Mutating a minibinder against peptidyl-tRNA hydrolase

The target was peptidyl-tRNA hydrolase from Zoopagomycota.

Target sequence: MSSSQFSLNQLILAGILGLGTGLVLSKLRISSLLAKCQATKPTPKLKFDPSEEEFKLVLVIRTDLGMTKGKVAAQCSHATLACYKDSMENNEEVLEEWEYNGQPKITLKCDSEEEMVKLQAKARSLGLCAHSIKDAGRTQIPAGSRTVLGVGPGPVSMVNSVTGHLKLY

Starting binder sequence: QDYEVDSGKDDMYQITAESKSGKEHYFRIIIMEDGRAFYFYQPNEEPIFEPLESMEEFLDKMEKILNEQ

The two are predicted to dock like this:
Amino acid sequence: MSSSQFSLNQLILAGILGLGTGLVLSKLRISSLLAKCQATKPTPKLKFDPSEEEFKLVLVIRTDLGMTKGKVAAQCSHATLACYKDSMENNEEVLEEWEYNGQPKITLKCDSEEEMVKLQAKARSLGLCAHSIKDAGRTQIPAGSRTVLGVGPGPVSMVNSVTGHLKLY
Amino acid sequence: QDYEVDSGKDDMYQITAESKSGKEHYFRIIIMEDGRAFYFYQPNEEPIFEPLESMEEFLDKMEKILNEQ
């Protein structure tokens, strides 16, 4: 690990924190905190026992958008491919196990864009592959609508920690 | 194209900081492509994962933990 990487990250953090305050006392407190801080860009990794773990892909569908069955199927297909491609580059071992066992998929639902974004961010923070599909706006739903989120393929236990509270589609 | 993929790659930062007692703490900020941000902090086996409305909010949360621990 190079010392230049830590210095650059601390400078970026200081710049962001400096922009957010505007108060002299806040700036003095921030300077004290910065002396004790290091900033990095983490790359979380999946944690699992390969001999014990099963894998699945979850597709979370926005039911509040009123998509037709055909559009849901197409959007789920887009999300599956996005997750597949990412897994080929970044988690090939997991992808191979998931494929060998029949590519198990679960479809779940959510009813807000805010919840879908939170689910995606949580999955990413744990090291899970996560991709959402935005519609181009060629239908009655608004342009840029987040329609389907793919989470995984990944360890069932980790995927459940993100999506296990959602109801089946 | 009729669709776009939002992958969220390269939008995570971890801040490692030491409290007054000398304990190390790990905070994560997840920033989505559209600027929405989330706070991740795992002091034990149960993680805290919440939206962030501002960097000032993050600083207040971090300072409180570092001063109390």
């Amino acid at each position: 690990m190079s010392s230049s990487q830590f210095s650059l990250n601390q400078l970026i953090l200081a710049g962001i924190l400096g922009l957010g305050t505007g108060l002299v006392l806040s700036k003095l407190r921030i300077s004290s905190l910065l002396a004790k801080c290091q900033a990095t860009k983490p790359t979380p990794k999946l944690k699992f026992d390969p001999s014990e773990e099963e894998f699945k892909l979850v597709l979370v569908i926005r039911t509040d958008l009123g998509m037709t069955k055909g559009k849901v199927a197409a959007q789920c297909s887009h999300a599956t491919l996005a997750c597949y491609k990412d897994s080929m580059e970044n988690n090939e071992e997991v992808l191979e196990e998931w494929e060998y066992n029949g590519q198990p998929k679960i479809t779940l639902k959510c009813d807000s864009e805010e919840e879908m974004v939170k689910l995606q961010a949580k999955a990413r923070s744990l090291g899970l592959c996560a991709h959402s599909i935005k519609d181009a706006g060629r239908t009655q739903i608004p342009a840029g609508s987040r329609t389907v989120l793919g989470v995984g393929p990944g360890p069932v236990s980790m995927v459940n920690s993100v999506t296990g509270h959602l109801k089946l589609y | 194209q009729d669709y776009e993929v939002d992958s969220g790659k390269d939008d995570m930062y971890q801040i490692t900081a030491e409290s007054k007692s000398g304990k190390e703490h790990y905070f994560r900020i997840i920033i989505m492509e559209d600027g929405r941000a989330f706070y991740f902090y795992q002091p034990n086996e149960e993680p805290i994962f919440e939206p962030l409305e501002s960097m000032e909010e993050f600083l207040d949360k971090m300072e409180k933990i570092l001063n109390e621990q």

Nothing was measured in a laboratory: every structure and every outcome here was predicted by computer.

The first mutant, Leu66His, was predicted to be level with the starting design. Leu66, in the binder's helix, only grazed the target's Leu33, and the more polar histidine found no lasting partner. There was probably little to lose at such a marginal contact, and the starting design was retained.

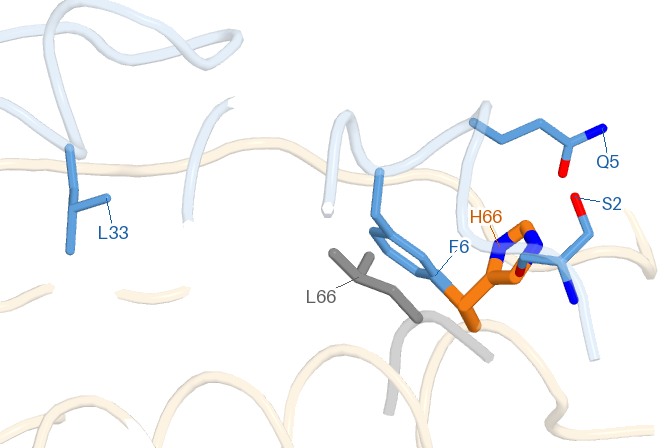
Leu66His near the target's Ser2, Gln5, Phe6 and Leu33, with the old side chain in gray, the new one in orange and target residues in blue. Throughout, dashed lines are the polar contacts of just the one model drawn; some don't hold up in repeat predictions, and the text doesn't count them.

With Phe38Tyr present, the binder's predicted hold on the target tightened. In the binder's fourth strand, both rings lay against the target's helical Val117, Lys118 and Ala121, so the contacts did not explain the gain. Tyrosine keeps the aromatic ring and adds a hydroxyl, which may suit a surface mixing nonpolar and charged groups. The mutation was carried forward.

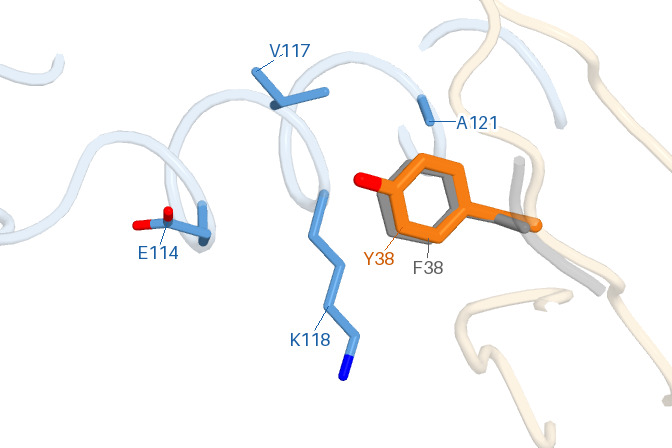
Phe38Tyr with the target's Glu114, Val117, Lys118 and Ala121.

Introduced into this binder, Val5Ile was a neutral change for computed binding. Valine, in the first strand, touched the target's Ala82, His131 and Ile133, while isoleucine kept only Ala82 and His131. The larger branched side chain brought no new partner, and valine stayed.

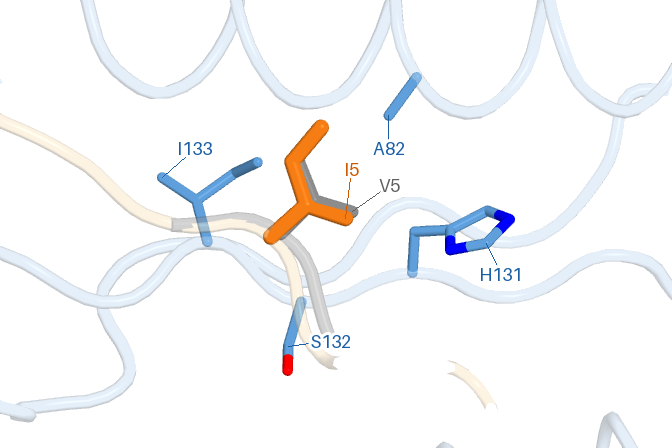
Val5Ile with the target's Ala82, His131, Ser132 and Ile133.

Asp6Thr left an about equally good binder in the prediction. This first-strand aspartate hydrogen-bonded to the target's Gln120, His131 and Ser132, including a backbone-to-backbone bond with Ser132. Threonine rearranged the bonds but kept those partners, and the binder's Leu59 gained contact with the target's Leu25. A small, uncharged polar residue apparently could stand in here, but it was not adopted.

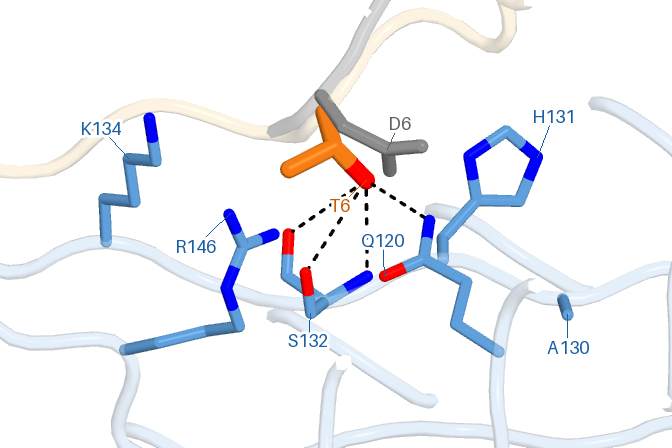
Asp6Thr with the target's Gln120, His131, Ser132, Lys134 and Arg146.

When Asp60Ser was introduced, the computed verdict was essentially no change. Asp60, in the binder's helix, formed a salt bridge with the target's Arg29, whereas serine made no consistent contact. That bridge seemed dispensable, perhaps because the binder's Glu63 could also pair with Arg29. Aspartate remained.

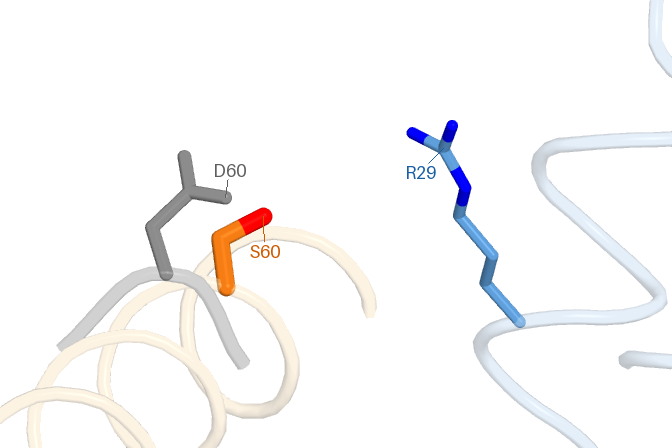
Asp60Ser with the target's Arg29.

Arg36Phe left the modelled hold looser than that of the best design so far. From the fourth strand, Arg36 formed a salt bridge with the target's Glu113 and rested on Val117, despite lying near the target's positive Arg146. Phenylalanine kept neither contact. Among other shifts, the binder's Asp10 and Asp11 lost salt bridges to the target's Arg124 and Lys41. A rigid, uncharged ring appeared a poor substitute and was dropped.

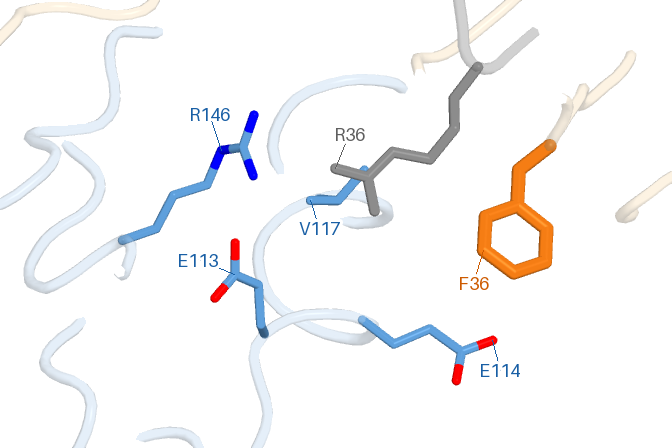
Arg36Phe with the target's Glu113, Glu114, Val117 and Arg146.

The prediction placed Asp2Asn above the best design so far. This loop residue near the binder's amino terminus kept its backbone hydrogen bond with the target's Ala136. Asparagine also hydrogen-bonded to and leaned against the target's Arg138. Aspartate had formed a salt bridge with that arginine in the starting model but no longer did, so the neutral amide may have fitted this loop better. Asn2 was kept.

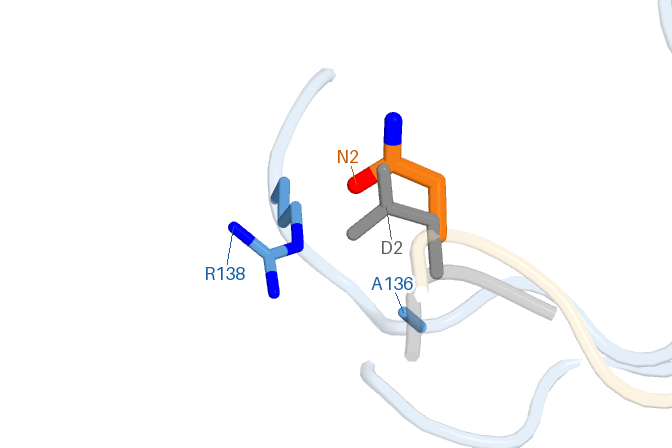
Asp2Asn with the target's Ala136 and Arg138.

With Arg36Glu in place, the binder's grip was predicted to loosen. Glutamate still touched the target's Val117 but lost the bridge to Glu113, and probably met repulsion from that acidic stretch of helix. Removing the positive charge near the target's Arg146 did not compensate, nor did new salt bridges from the binder's Glu33 to the target's Lys134 and Arg146. Arginine stayed.

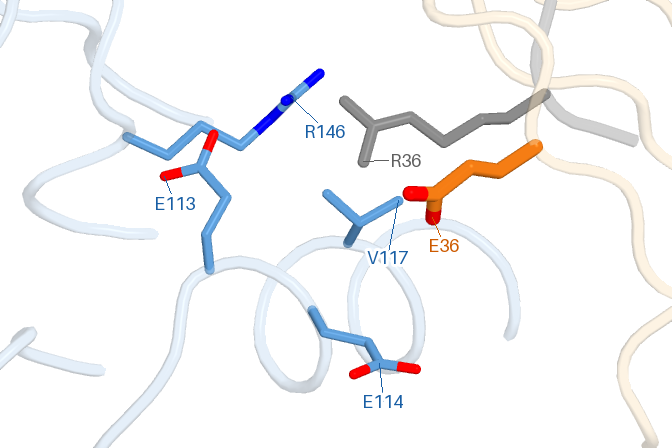
Arg36Glu with the target's Glu113, Glu114, Val117 and Arg146.

In this binder, Asp10Tyr was an improvement for predicted binding. Asp10, in the second strand, both lay against the target's Arg124 and formed a salt bridge with it. Tyrosine gave up the charge pairing but kept the packing, and the binder's Met32 also reached Arg124. An aromatic ring offers arginine a broad face to rest on, which may have outweighed the lost bridge. Tyr10 joined Tyr38 and Asn2.

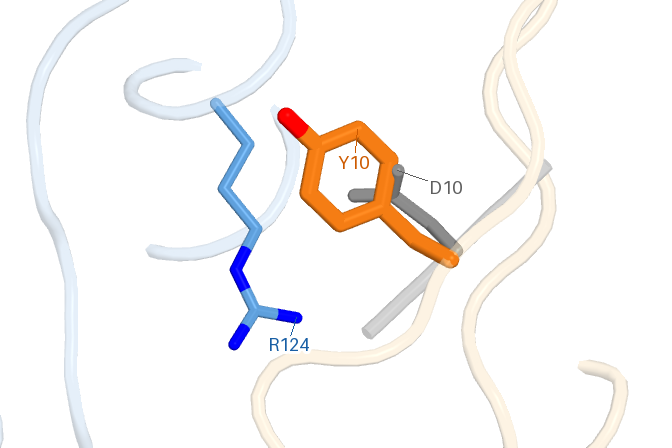
Asp10Tyr with the target's Arg124.

Ile15Leu gave a design expected to bind about as well as the best design so far. This second-strand side chain moved from the target's Cys37 to Ala39, while the binder's Ala17 picked up Cys37. Nonpolar contact seemed to have been merely redistributed, and isoleucine was retained.

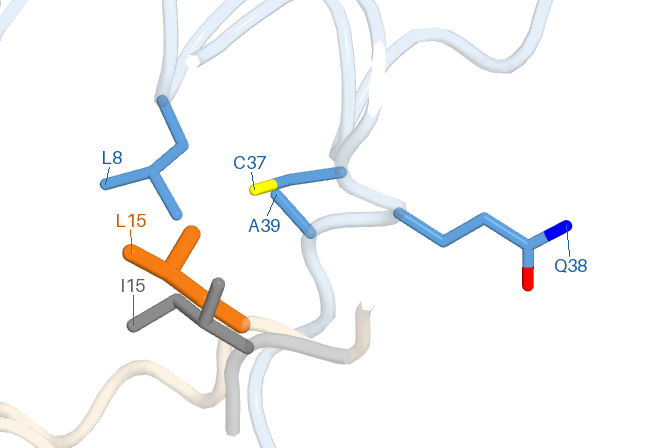
Ile15Leu with the target's Leu8, Cys37, Gln38 and Ala39.

For Asp60Tyr, the verdict on modelled binding was no real change. Like serine, tyrosine lost the salt bridge to the target's Arg29 and settled on nothing else, although the binder's Ile30 gained contact with the target's Ser125. This helix position thus tolerated both a small and a bulky replacement, and neither was kept.

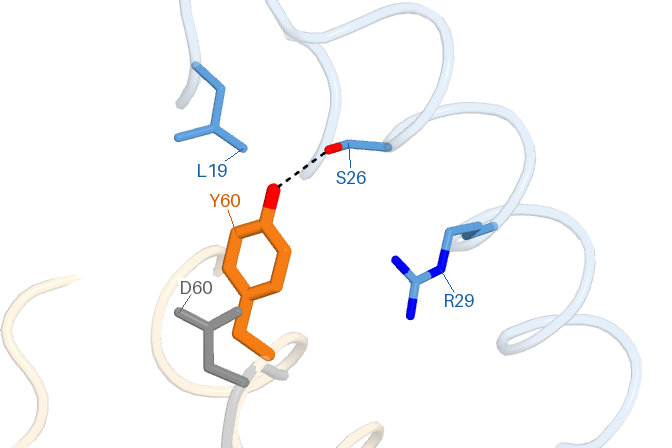
Asp60Tyr with the target's Leu19, Ser26 and Arg29.

Phe49Leu left the computed hold much as it was. From the fifth strand, leucine covered the same target residues as phenylalanine: Lys118, Ala121 and Lys122. A patch of alanine and lysine hydrocarbon chains apparently did not require an aromatic partner. Phe49 stayed.

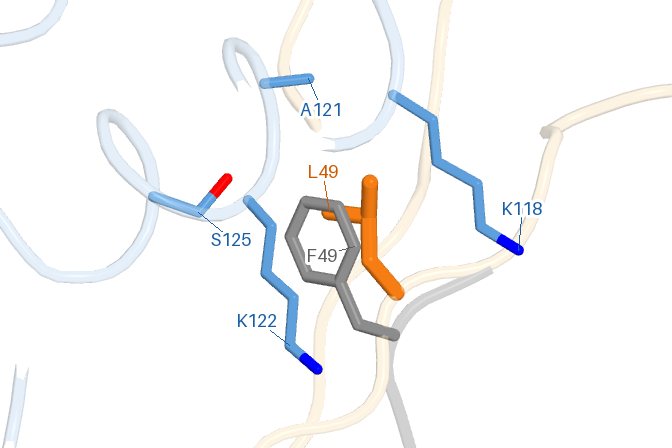
Phe49Leu with the target's Lys118, Ala121, Lys122 and Ser125.

Phe40Ala fell far below the best design so far in predicted binding. The fourth-strand phenylalanine reached the target's Leu126, and alanine did not. The binder's Asp6 also changed polar partners. The large setback may have reflected both the lost hydrophobic contact and poorer support for the binder's own fold, though the interface contacts could not establish the latter. The mutation was discarded.

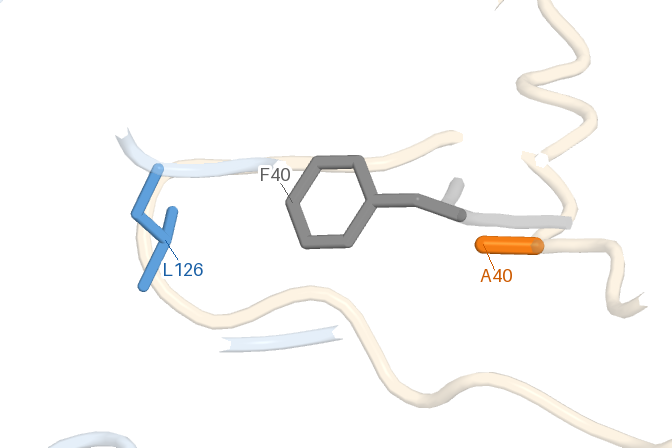
Phe40Ala with the target's Leu126.

Once Tyr13Phe was present, the modelled hold tightened. In the second strand, tyrosine touched the target's Leu11 and Lys41. Phenylalanine kept Lys41 and exchanged Leu11 for the helical Ile12 and Ile16, suggesting that the ring sat better among nonpolar side chains without its hydroxyl. The backbone of the binder's Ser7 gained a hydrogen bond to the target's Arg124. The binder's Asp6 shifted just as it had with Phe40Ala, making that shift an unlikely explanation. Phe13 was carried forward.

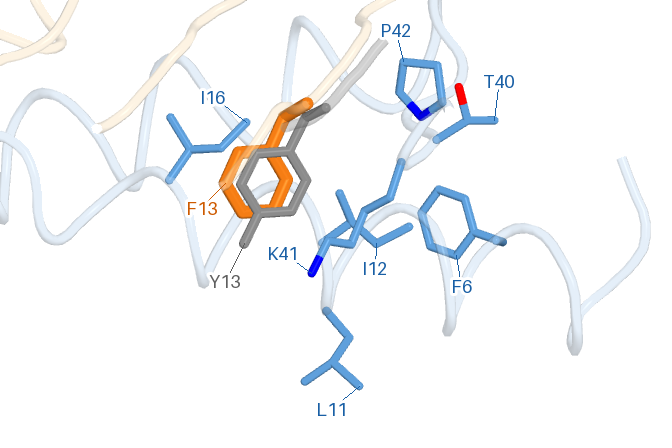
Tyr13Phe with the target's Leu11, Ile12, Ile16 and Lys41.

Introduced next, Arg36Asn was a large setback for predicted binding. By then, Arg36 formed salt bridges with both Glu113 and Glu114 of the target. Asparagine preserved the contact with the target's Val117 but, being short and neutral, made neither bridge. Touching Val117 was apparently not enough, and arginine was retained.

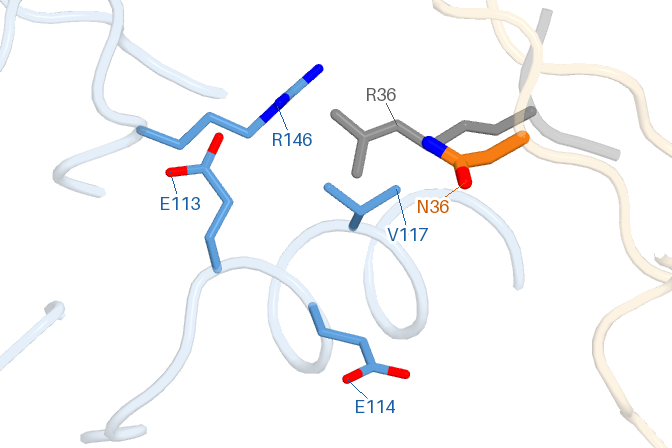
Arg36Asn with the target's Glu113, Glu114, Val117 and Arg146.

Met12Ala left a weaker binder in the prediction. The second-strand methionine spanned the target's Pro42, Pro44 and Ser125, whereas alanine reached only Pro42. A long, flexible side chain probably filled the space between that target loop and helix. New contacts from the binder's Arg28 and Pro47 to the target's Ser125 and Leu126 did not make up the loss, so Met12 remained.

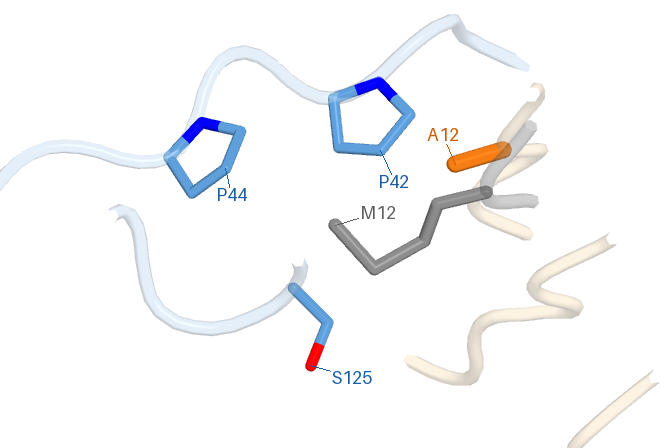
Met12Ala with the target's Pro42, Pro44 and Ser125.

When Glu4Gln was introduced, the computed verdict was impairment. Both residues made the same backbone hydrogen bond from the first strand to the target's Lys134, so the local contacts did not explain the result. Nearby, among other shifts, the binder's Ser7 and Gly8 lost backbone bonds to the target's Arg124. The negative charge may have helped near Lys134 from a distance. Glutamate stayed.

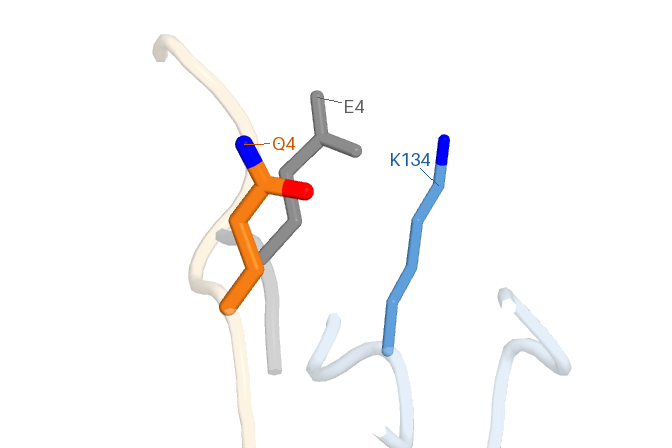
Glu4Gln with the target's Lys134.

Arg36Lys left the predicted hold far looser than that of the best design so far. Although still positive, lysine formed neither bridge to the target's Glu113 and Glu114 and only brushed Val117. Charge alone therefore seemed insufficient. Arginine's longer reach and its broad guanidinium group, able to bond to several acceptors at once, would account for every replacement faring worse here. Lysine was not adopted.

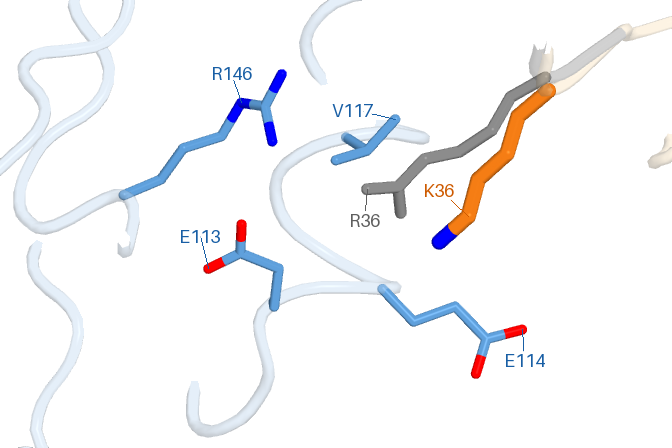
Arg36Lys with the target's Glu113, Glu114, Val117 and Arg146.

The best design overall combined Asp2Asn, Asp10Tyr, Tyr13Phe and Phe38Tyr. It was predicted to bind far better than the starting design, and its interface was modelled with confidence.

Final binder sequence: QNYEVDSGKYDMFQITAESKSGKEHYFRIIIMEDGRAYYFYQPNEEPIFEPLESMEEFLDKMEKILNEQ

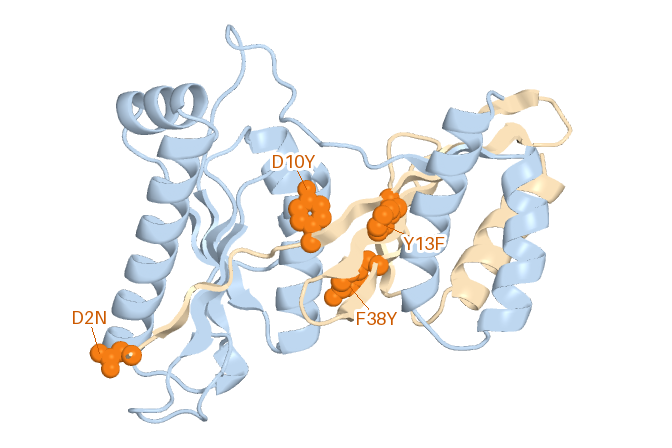
The whole final complex, with the target in pale blue, the binder in pale orange and the side chains that differ from the start as orange spheres.

The predictions favored a binder that paired its backbone with two target strands: binder positions 4 and 6 with the target's Lys134 and Ser132, and positions 14 and 16 with Thr40 and Gln38. On that frame, they favored substantial nonpolar side chains, with methionine at 12 across the target's Pro42, Pro44 and Ser125, phenylalanine at 13 against Ile12 and Ile16, and phenylalanine at 40 near Leu126. Tyrosine was preferred at 10, against the target's Arg124, and at 38, against Lys118 and Ala121. Among polar residues, the clearest preference was arginine at 36, facing the target's Glu113 and Glu114. Glutamate at 4 and asparagine at 2 were also favored, although the final model did not retain the contact of Asn2 with the target's Arg138, or that of Phe40 with Leu126.

The predictions argued against replacing the binder's Arg36, even with lysine, trimming Met12 or Phe40 to alanine, or neutralizing Glu4 to glutamine. The mutations tried at binder positions 5, 6, 15, 49, 60 and 66 were tolerated but offered no predicted gain.